Target, fatty acid binding protein 1-B.1 from Danio: MPFSGKFELEKYEGWEEFMTAIGHQELLKKANDGKTQFEIQENGNDYCLTTRSGGKVLNNSFTIGQDTEIQMLSGDKVKTVVHKDGQKLKAALGNITLTWELLDENTLLITLSTADNVAYKRFSKRVA

Starting binder, a nanobody: EVQLVESGGGLVQAGGSLRLSCVASGITLGNGMHAWYRQPPGNERDWVATIMGGEIYYADSVKGRFTVSRDNAKNTLYLQMNSLEPEDTATYYCWDFIQLIWGQGTLVTVSS

Structure prediction before any mutation:
Amino acid sequence: MPFSGKFELEKYEGWEEFMTAIGHQELLKKANDGKTQFEIQENGNDYCLTTRSGGKVLNNSFTIGQDTEIQMLSGDKVKTVVHKDGQKLKAALGNITLTWELLDENTLLITLSTADNVAYKRFSKRVA
Amino acid sequence: EVQLVESGGGLVQAGGSLRLSCVASGITLGNGMHAWYRQPPGNERDWVATIMGGEIYYADSVKGRFTVSRDNAKNTLYLQMNSLEPEDTATYYCWDFIQLIWGQGTLVTVSS
């Protein structure tokens, strides 16, 4: 199943629990924008990811297994390495784990999790 | 190794001012998301303020009296505390939301 495509956020789980675990509970009013679009361009081991949320556009490019810097919508820039295991991409962002997983041909799951397994899961549906 | 080191605490009279510093090493603060928390003696840590993407948010109890700023050339986050009250007595900590780490804290004691 190719990662390449365009996806739109359909539903999410664990937002409040995750924000509490990372100490962000006081800003829950800045809750996740459900109108997020995500585009993936996969070319071999090279990836270009575009996130469109709330009028902001975030672009990240990386090659699997090579040092990179991931820019987050928060403004944070985090040095990491993205690894691929089958239909799953994984990166450590400090003490948070970020994964991208194709659950099936039309469903992209993006997960942020803590070491204590508190997870924020975002389910996006392929639209192109 | 990522470290956050707070300083600038001390004893001050009610109505006085202090400026706290949080110097980061092993990471670049940049425009990232960081916060100040405080822990009054015998109590849980309370949120004070957060800086995120050019926006700054304050707890109601400190709004108008405390100001957060950031000096990226010094990789330092500041908390300017004015019109201090005895209820502001606490150990103050800075926090990084990605690394999920605390600094060692700096004690502020406000006497009546």

The site on the target combines a helical stretch from Phe18 to Lys30 with strands and loops around Met72 to Val78 and Leu93 to Ile96. The nanobody, numbered sequentially along its chain, initially meets the helical stretch with framework, CDR2 and CDR3 residues. Its CDR1 reaches the target's Ser74 and Asp76, and CDR3 also runs alongside the target's Asn95.

All structures and effects here are computed by modelling the interface, and none is measured. Each mutant is compared with the template, the best design up to that point.

What does M52Y do in CDR2?

Result: The mutant is predicted to bind more weakly. The binder's Met52 only grazes the target's His24, Lys30 and Ser74. With tyrosine, the model cannot place the binder reliably, so the contacts offer no explanation.

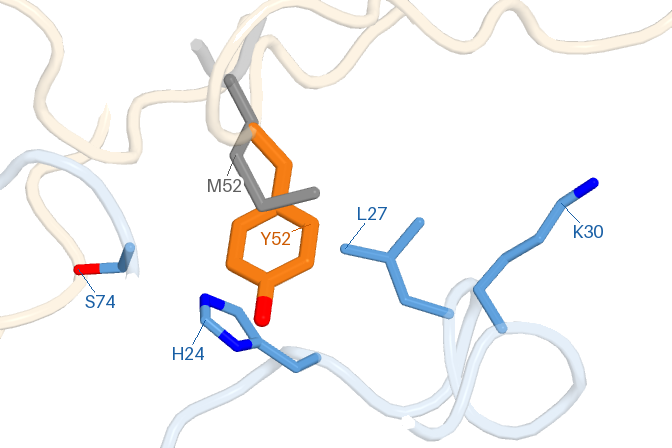
M52Y near the target's His24, Leu27, Lys30 and Ser74, with the old side chain gray, the new one orange and target residues blue. In every panel, a dashed line is a polar contact in that particular model; the text follows the consensus of the predictions, so the two can differ.

How does E55L, also in CDR2, compare?

Result: This mutation is computed to be unfavorable. The binder's Glu55 forms a salt bridge with the target's Lys30, which leucine cannot do. The mutant has no dependable pose, however, so the cause remains open.

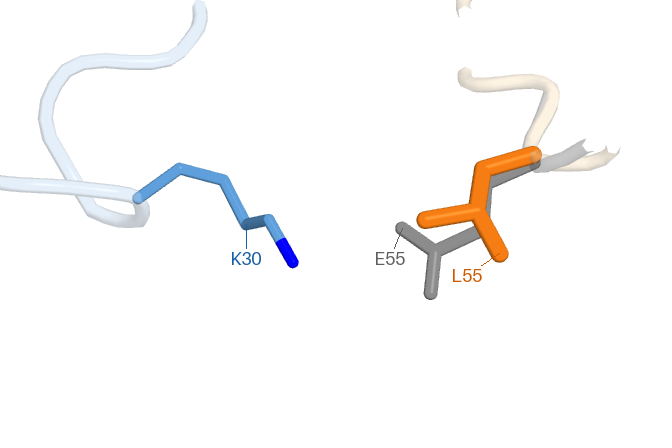
E55L laid onto the template's pose, with the target's Lys30.

What is the effect of L100Q in CDR3?

Result: Much tighter binding is predicted, and this mutant becomes the template. Leu100 lies against the target's Ile22, Asn95 and Ile96; glutamine keeps the last two and leaves Ile22. Elsewhere, the binder's Phe97 gains the target's Phe18, while Glu55 and Tyr57 lose their polar bonds to Lys30, and Trp95 its hydrogen bond to the Ile22 backbone. The polar side chain may let the binder settle differently, with its Phe97 ring better seated.

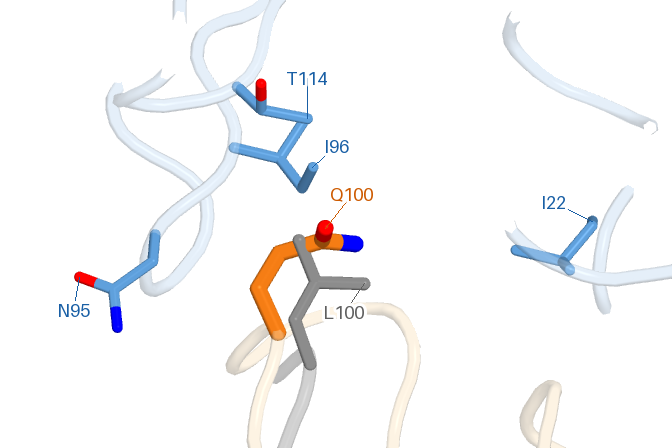
L100Q with the target's Ile22, Asn95, Ile96 and Thr114.

With Gln100 in place, what does N31T do in CDR1?

Result: Predicted binding is essentially unchanged, and the template stays. Asn31 skims the target's Ser74 to Asp76. Threonine donates a hydrogen bond to the backbone of the target's Gly75, and the binder's Phe97 picks up Ser74, but these additions bring no clear gain.

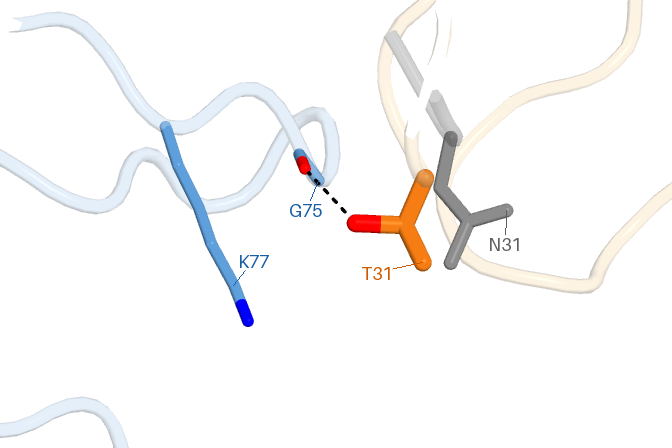
N31T with the target's Gly75 and Lys77.

What about G32L, one position along?

Result: The computed effect is strongly unfavorable. Gly32 makes only light contact with the target's Ser74, Gly75 and Asp76, and the mutant cannot be placed with confidence. Leucine may lack room beside this turn, or CDR1 may need glycine's flexibility.

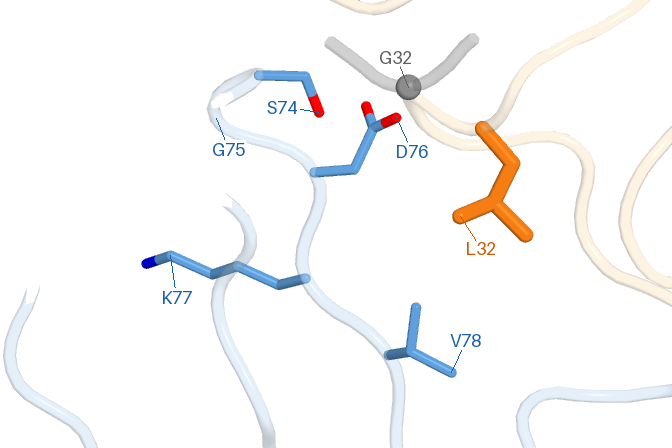
G32L beside the target's Ser74 to Val78.

How does E55D fare in CDR2?

Result: The mutant is predicted to bind far more weakly. In this template, Glu55 has no salt bridge to the target's Lys30 and merely brushes Lys56. Aspartate keeps the charge on a shorter side chain, yet gives no reliable pose. The contacts do not explain why both replacements of Glu55 do poorly.

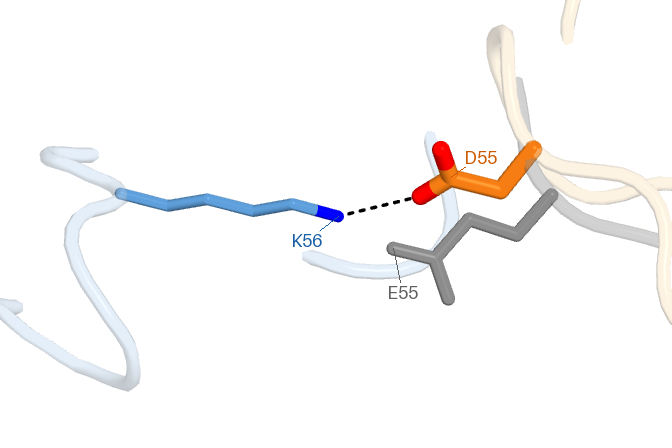
E55D near the target's Lys56.

What does F97V do in CDR3?

Result: It is computed to be highly unfavorable. Phe97 rests among the target's hydrophobic Phe18, Met72 and Ile96, whereas the valine mutant finds no convincing pose. A small branched side chain probably cannot fill the space that the ring spans.

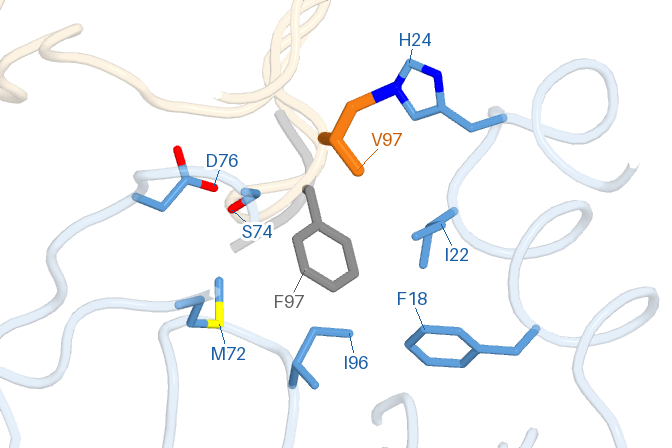
F97V among target residues including Phe18, Met72 and Ile96.

How does Q99I affect the same loop?

Result: Much weaker binding is predicted. The backbone of Gln99 hydrogen bonds to the target's Asn95, and the mutant's placement is uncertain. Isoleucine could in principle make that bond too, so the contacts alone do not account for the loss.

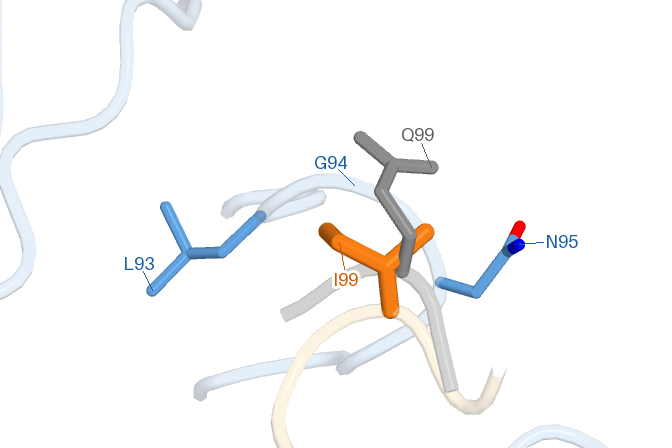
Q99I laid onto the template's pose, with the target's Leu93, Gly94 and Asn95.

What happens with G53L in CDR2?

Result: This mutation is computed to be very unfavorable. Gly53 forms a backbone-to-backbone hydrogen bond with the target's Ser74, and the leucine mutant has no trustworthy pose. So close an approach of two main chains may suit a residue without a side chain.

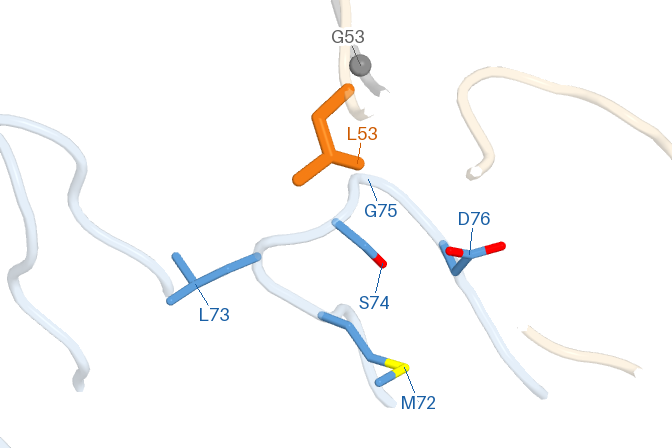
G53L laid onto the template's pose, beside the target's Met72 to Asp76.

What does M52Y do on the template carrying L100Q?

Result: Here the mutant is predicted to bind more tightly, and M52Y+L100Q becomes the template. Met52 contacts only the target's Ser74, while tyrosine also reaches Leu27 and Leu73. The binder's Phe97 gains Ser74, and Ile98 loses Met72. The broad ring plausibly bridges the two leucines. Since the same mutation was unfavorable with Leu100, its value seems to depend on how the binder sits.

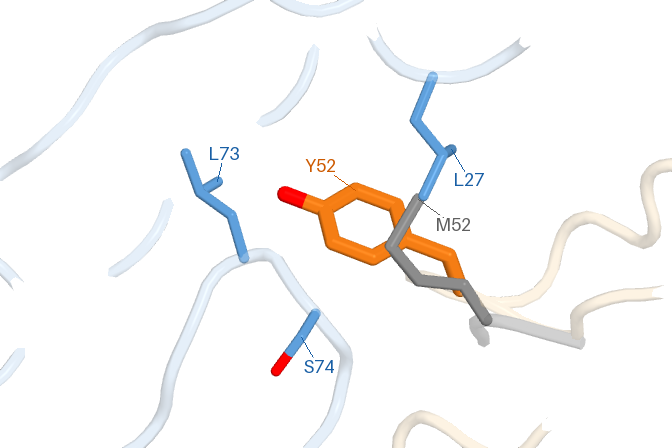
M52Y with the target's Leu27, Leu73 and Ser74.

On this template, what is the effect of T50G in CDR2?

Result: The mutation is computed to be about neutral and is not kept. Thr50 just reaches the target's Leu27, and glycine makes no lasting contact. The binder's Ile98 regains Met72, while Trp47 loses Gly23 and Tyr52 loses Leu73. The threonine side chain appears to contribute little.

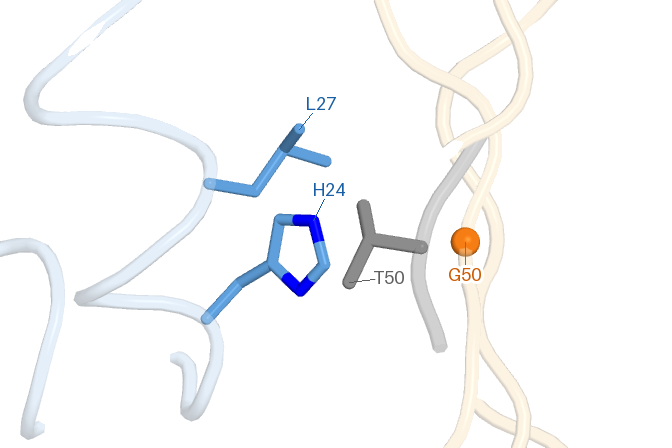
T50G near the target's His24 and Leu27.

How does M33S fare in CDR1?

Result: Predicted binding is far weaker. Met33 nestles against the target's Met19, Ile22 and Ser74, and its backbone hydrogen bonds to Asp76. With serine, no reliable complex emerges. A short polar side chain presumably cannot replace the long hydrophobic one reaching to the helix.

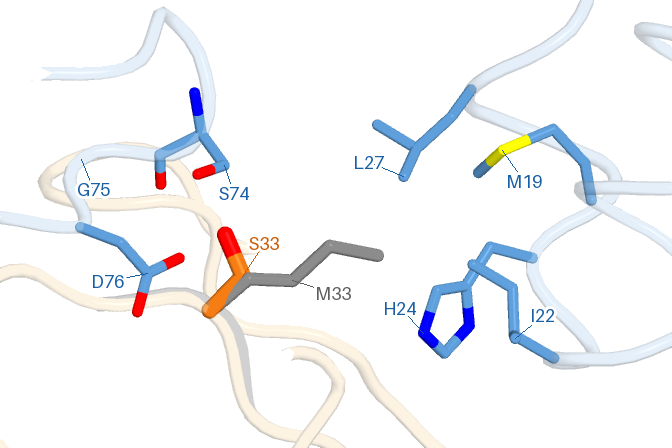
M33S laid onto the template's pose, with target residues including Met19, Ile22, Ser74 and Asp76.

What does G53Q do in CDR2?

Result: It is computed to be unfavorable. Gly53 makes backbone hydrogen bonds with the target's Lys56 and Ser74. Glutamine keeps the Ser74 bond, loses the Lys56 bond, leans on Lys56, Leu73 and Ser74, and bonds to the Leu73 backbone. The binder's Ile98 regains Met72, but Tyr52 loses Leu73 and Tyr37 loses its bond to the Ile22 backbone. As with leucine, a side chain here may disturb the fit, despite the contacts it adds.

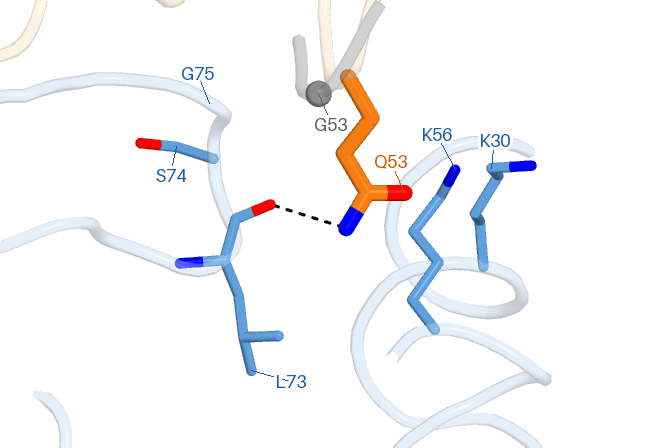
G53Q with target residues including Lys56, Leu73 and Ser74.

How does Y57S compare, further along CDR2?

Result: The mutant is predicted to bind much more weakly. Tyr57 lies across the target's Leu27 and Lys30, whereas serine offers only a hydrogen bond to Lys30. The binder's Ile98 regains Met72, but Tyr37 loses its Ile22 bond, Trp47 loses Gly23 and Phe97 loses Ser74. Covering the leucine and the lysine's hydrocarbon stem seems to matter more than bonding to the lysine's tip.

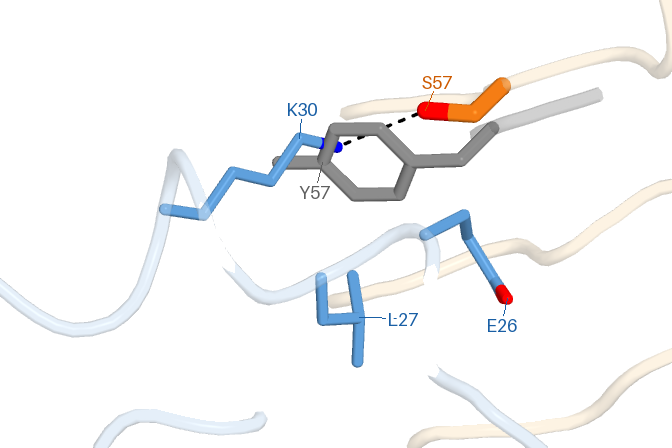
Y57S with the target's Glu26, Leu27 and Lys30.

What is the effect of F97L in CDR3?

Result: The change is computed to be strongly unfavorable. Phe97 touches the target's Phe18, Met72, Ser74 and Ile96; leucine keeps only Ile96 and adds Ile22. The binder's Ile98 regains Met72 and Gln100 bonds to the Asn95 backbone, but Met33 loses Ser74, Tyr37 its Ile22 bond and Trp47 its Gly23 contact. Together with valine, this suggests that the ring's size and shape matter beyond its hydrophobicity.

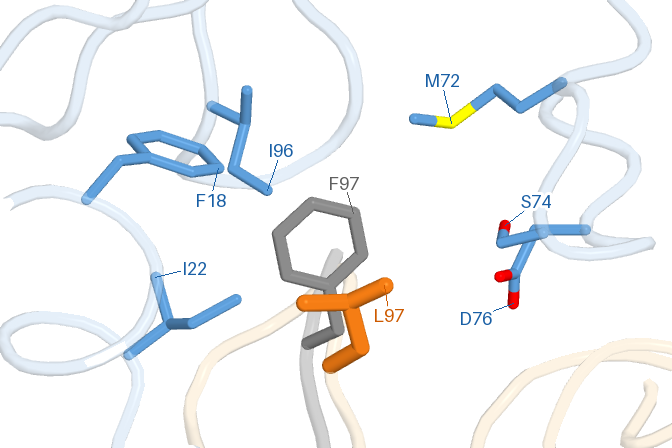
F97L among target residues including Phe18, Ile22, Met72, Ser74 and Ile96.

What happens with Y52P in CDR2?

Result: Far weaker binding is predicted. Tyr52 spans the target's Leu27, Leu73 and Ser74, and the proline mutant cannot be positioned reliably. Proline lacks that reach and restricts the backbone, which may also disturb the neighboring Gly53.

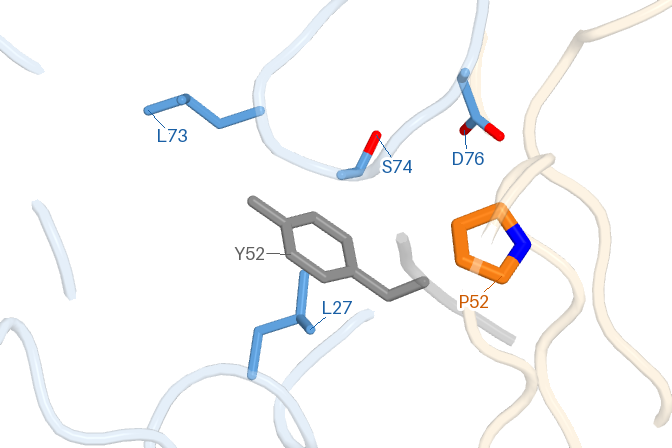
Y52P with the target's Leu27, Leu73, Ser74 and Asp76.

What does I98S do in CDR3?

Result: Its computed effect is highly unfavorable. Ile98 sits against the target's Asp76 and Val78 and pairs its backbone with that of Asn95. The serine mutant yields no dependable pose, perhaps because the hydrophobic side chain helps hold the loop in position for that pairing.

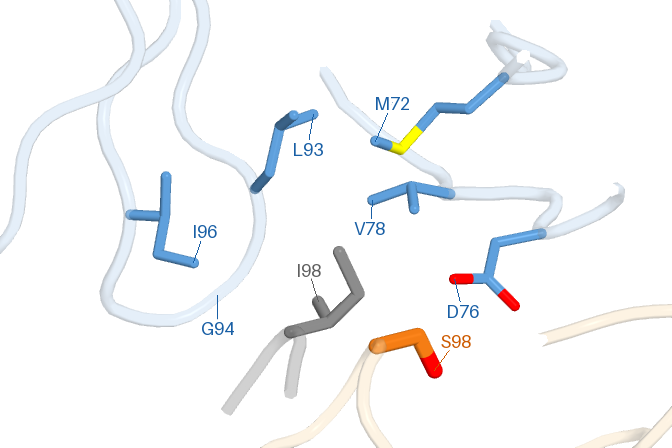
I98S among target residues including Asp76, Val78 and Leu93.

The best design overall is M52Y+L100Q, predicted to bind much more tightly than the starting nanobody, with moderate confidence in the modelled interface.

Its sequence: EVQLVESGGGLVQAGGSLRLSCVASGITLGNGMHAWYRQPPGNERDWVATIYGGEIYYADSVKGRFTVSRDNAKNTLYLQMNSLEPEDTATYYCWDFIQQIWGQGTLVTVSS

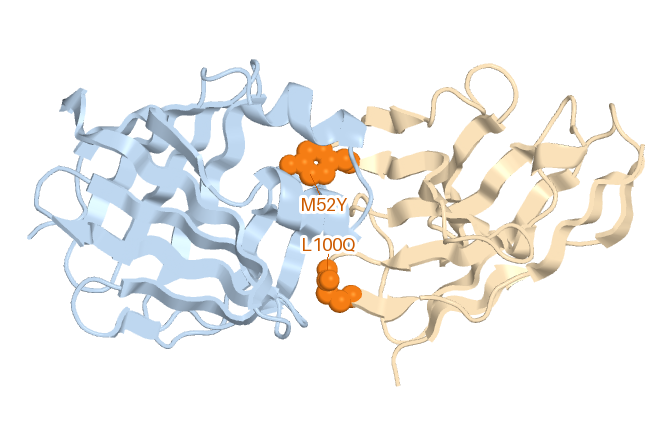
The final complex, with the target pale blue, the binder pale orange and the side chains changed by M52Y+L100Q as orange spheres.

Against this target, the predictions favor large hydrophobic or aromatic side chains at several binder positions: Phe97 against the target's Phe18, Met72 and Ile96; Met33 against Met19 and Ile22; Ile98 against Val78; and Tyr57 over Leu27 and Lys30. They prefer polar glutamine to leucine at position 100, beside the target's Asn95, Ile96 and Thr114. With Gln100 present, they also favor Tyr52 across Leu27 and Leu73. Backbone hydrogen bonds from the binder's Met33, Gly53, Ile98 and Gln99 to the target's Asp76, Ser74 and Asn95 complete the modelled interface, along with framework contacts from Tyr37 and Trp47 around Ile22 and Gly23.

The predictions disfavor shrinking those large side chains, adding bulk at the binder's Gly32 or Gly53, and the replacements tried for Glu55 and Gln99. Positions 31 and 50 each tolerate the one change tested. An added hydrogen bond is no guarantee of improvement, and in these models a close fit to the target's hydrophobic patches appears to count for more.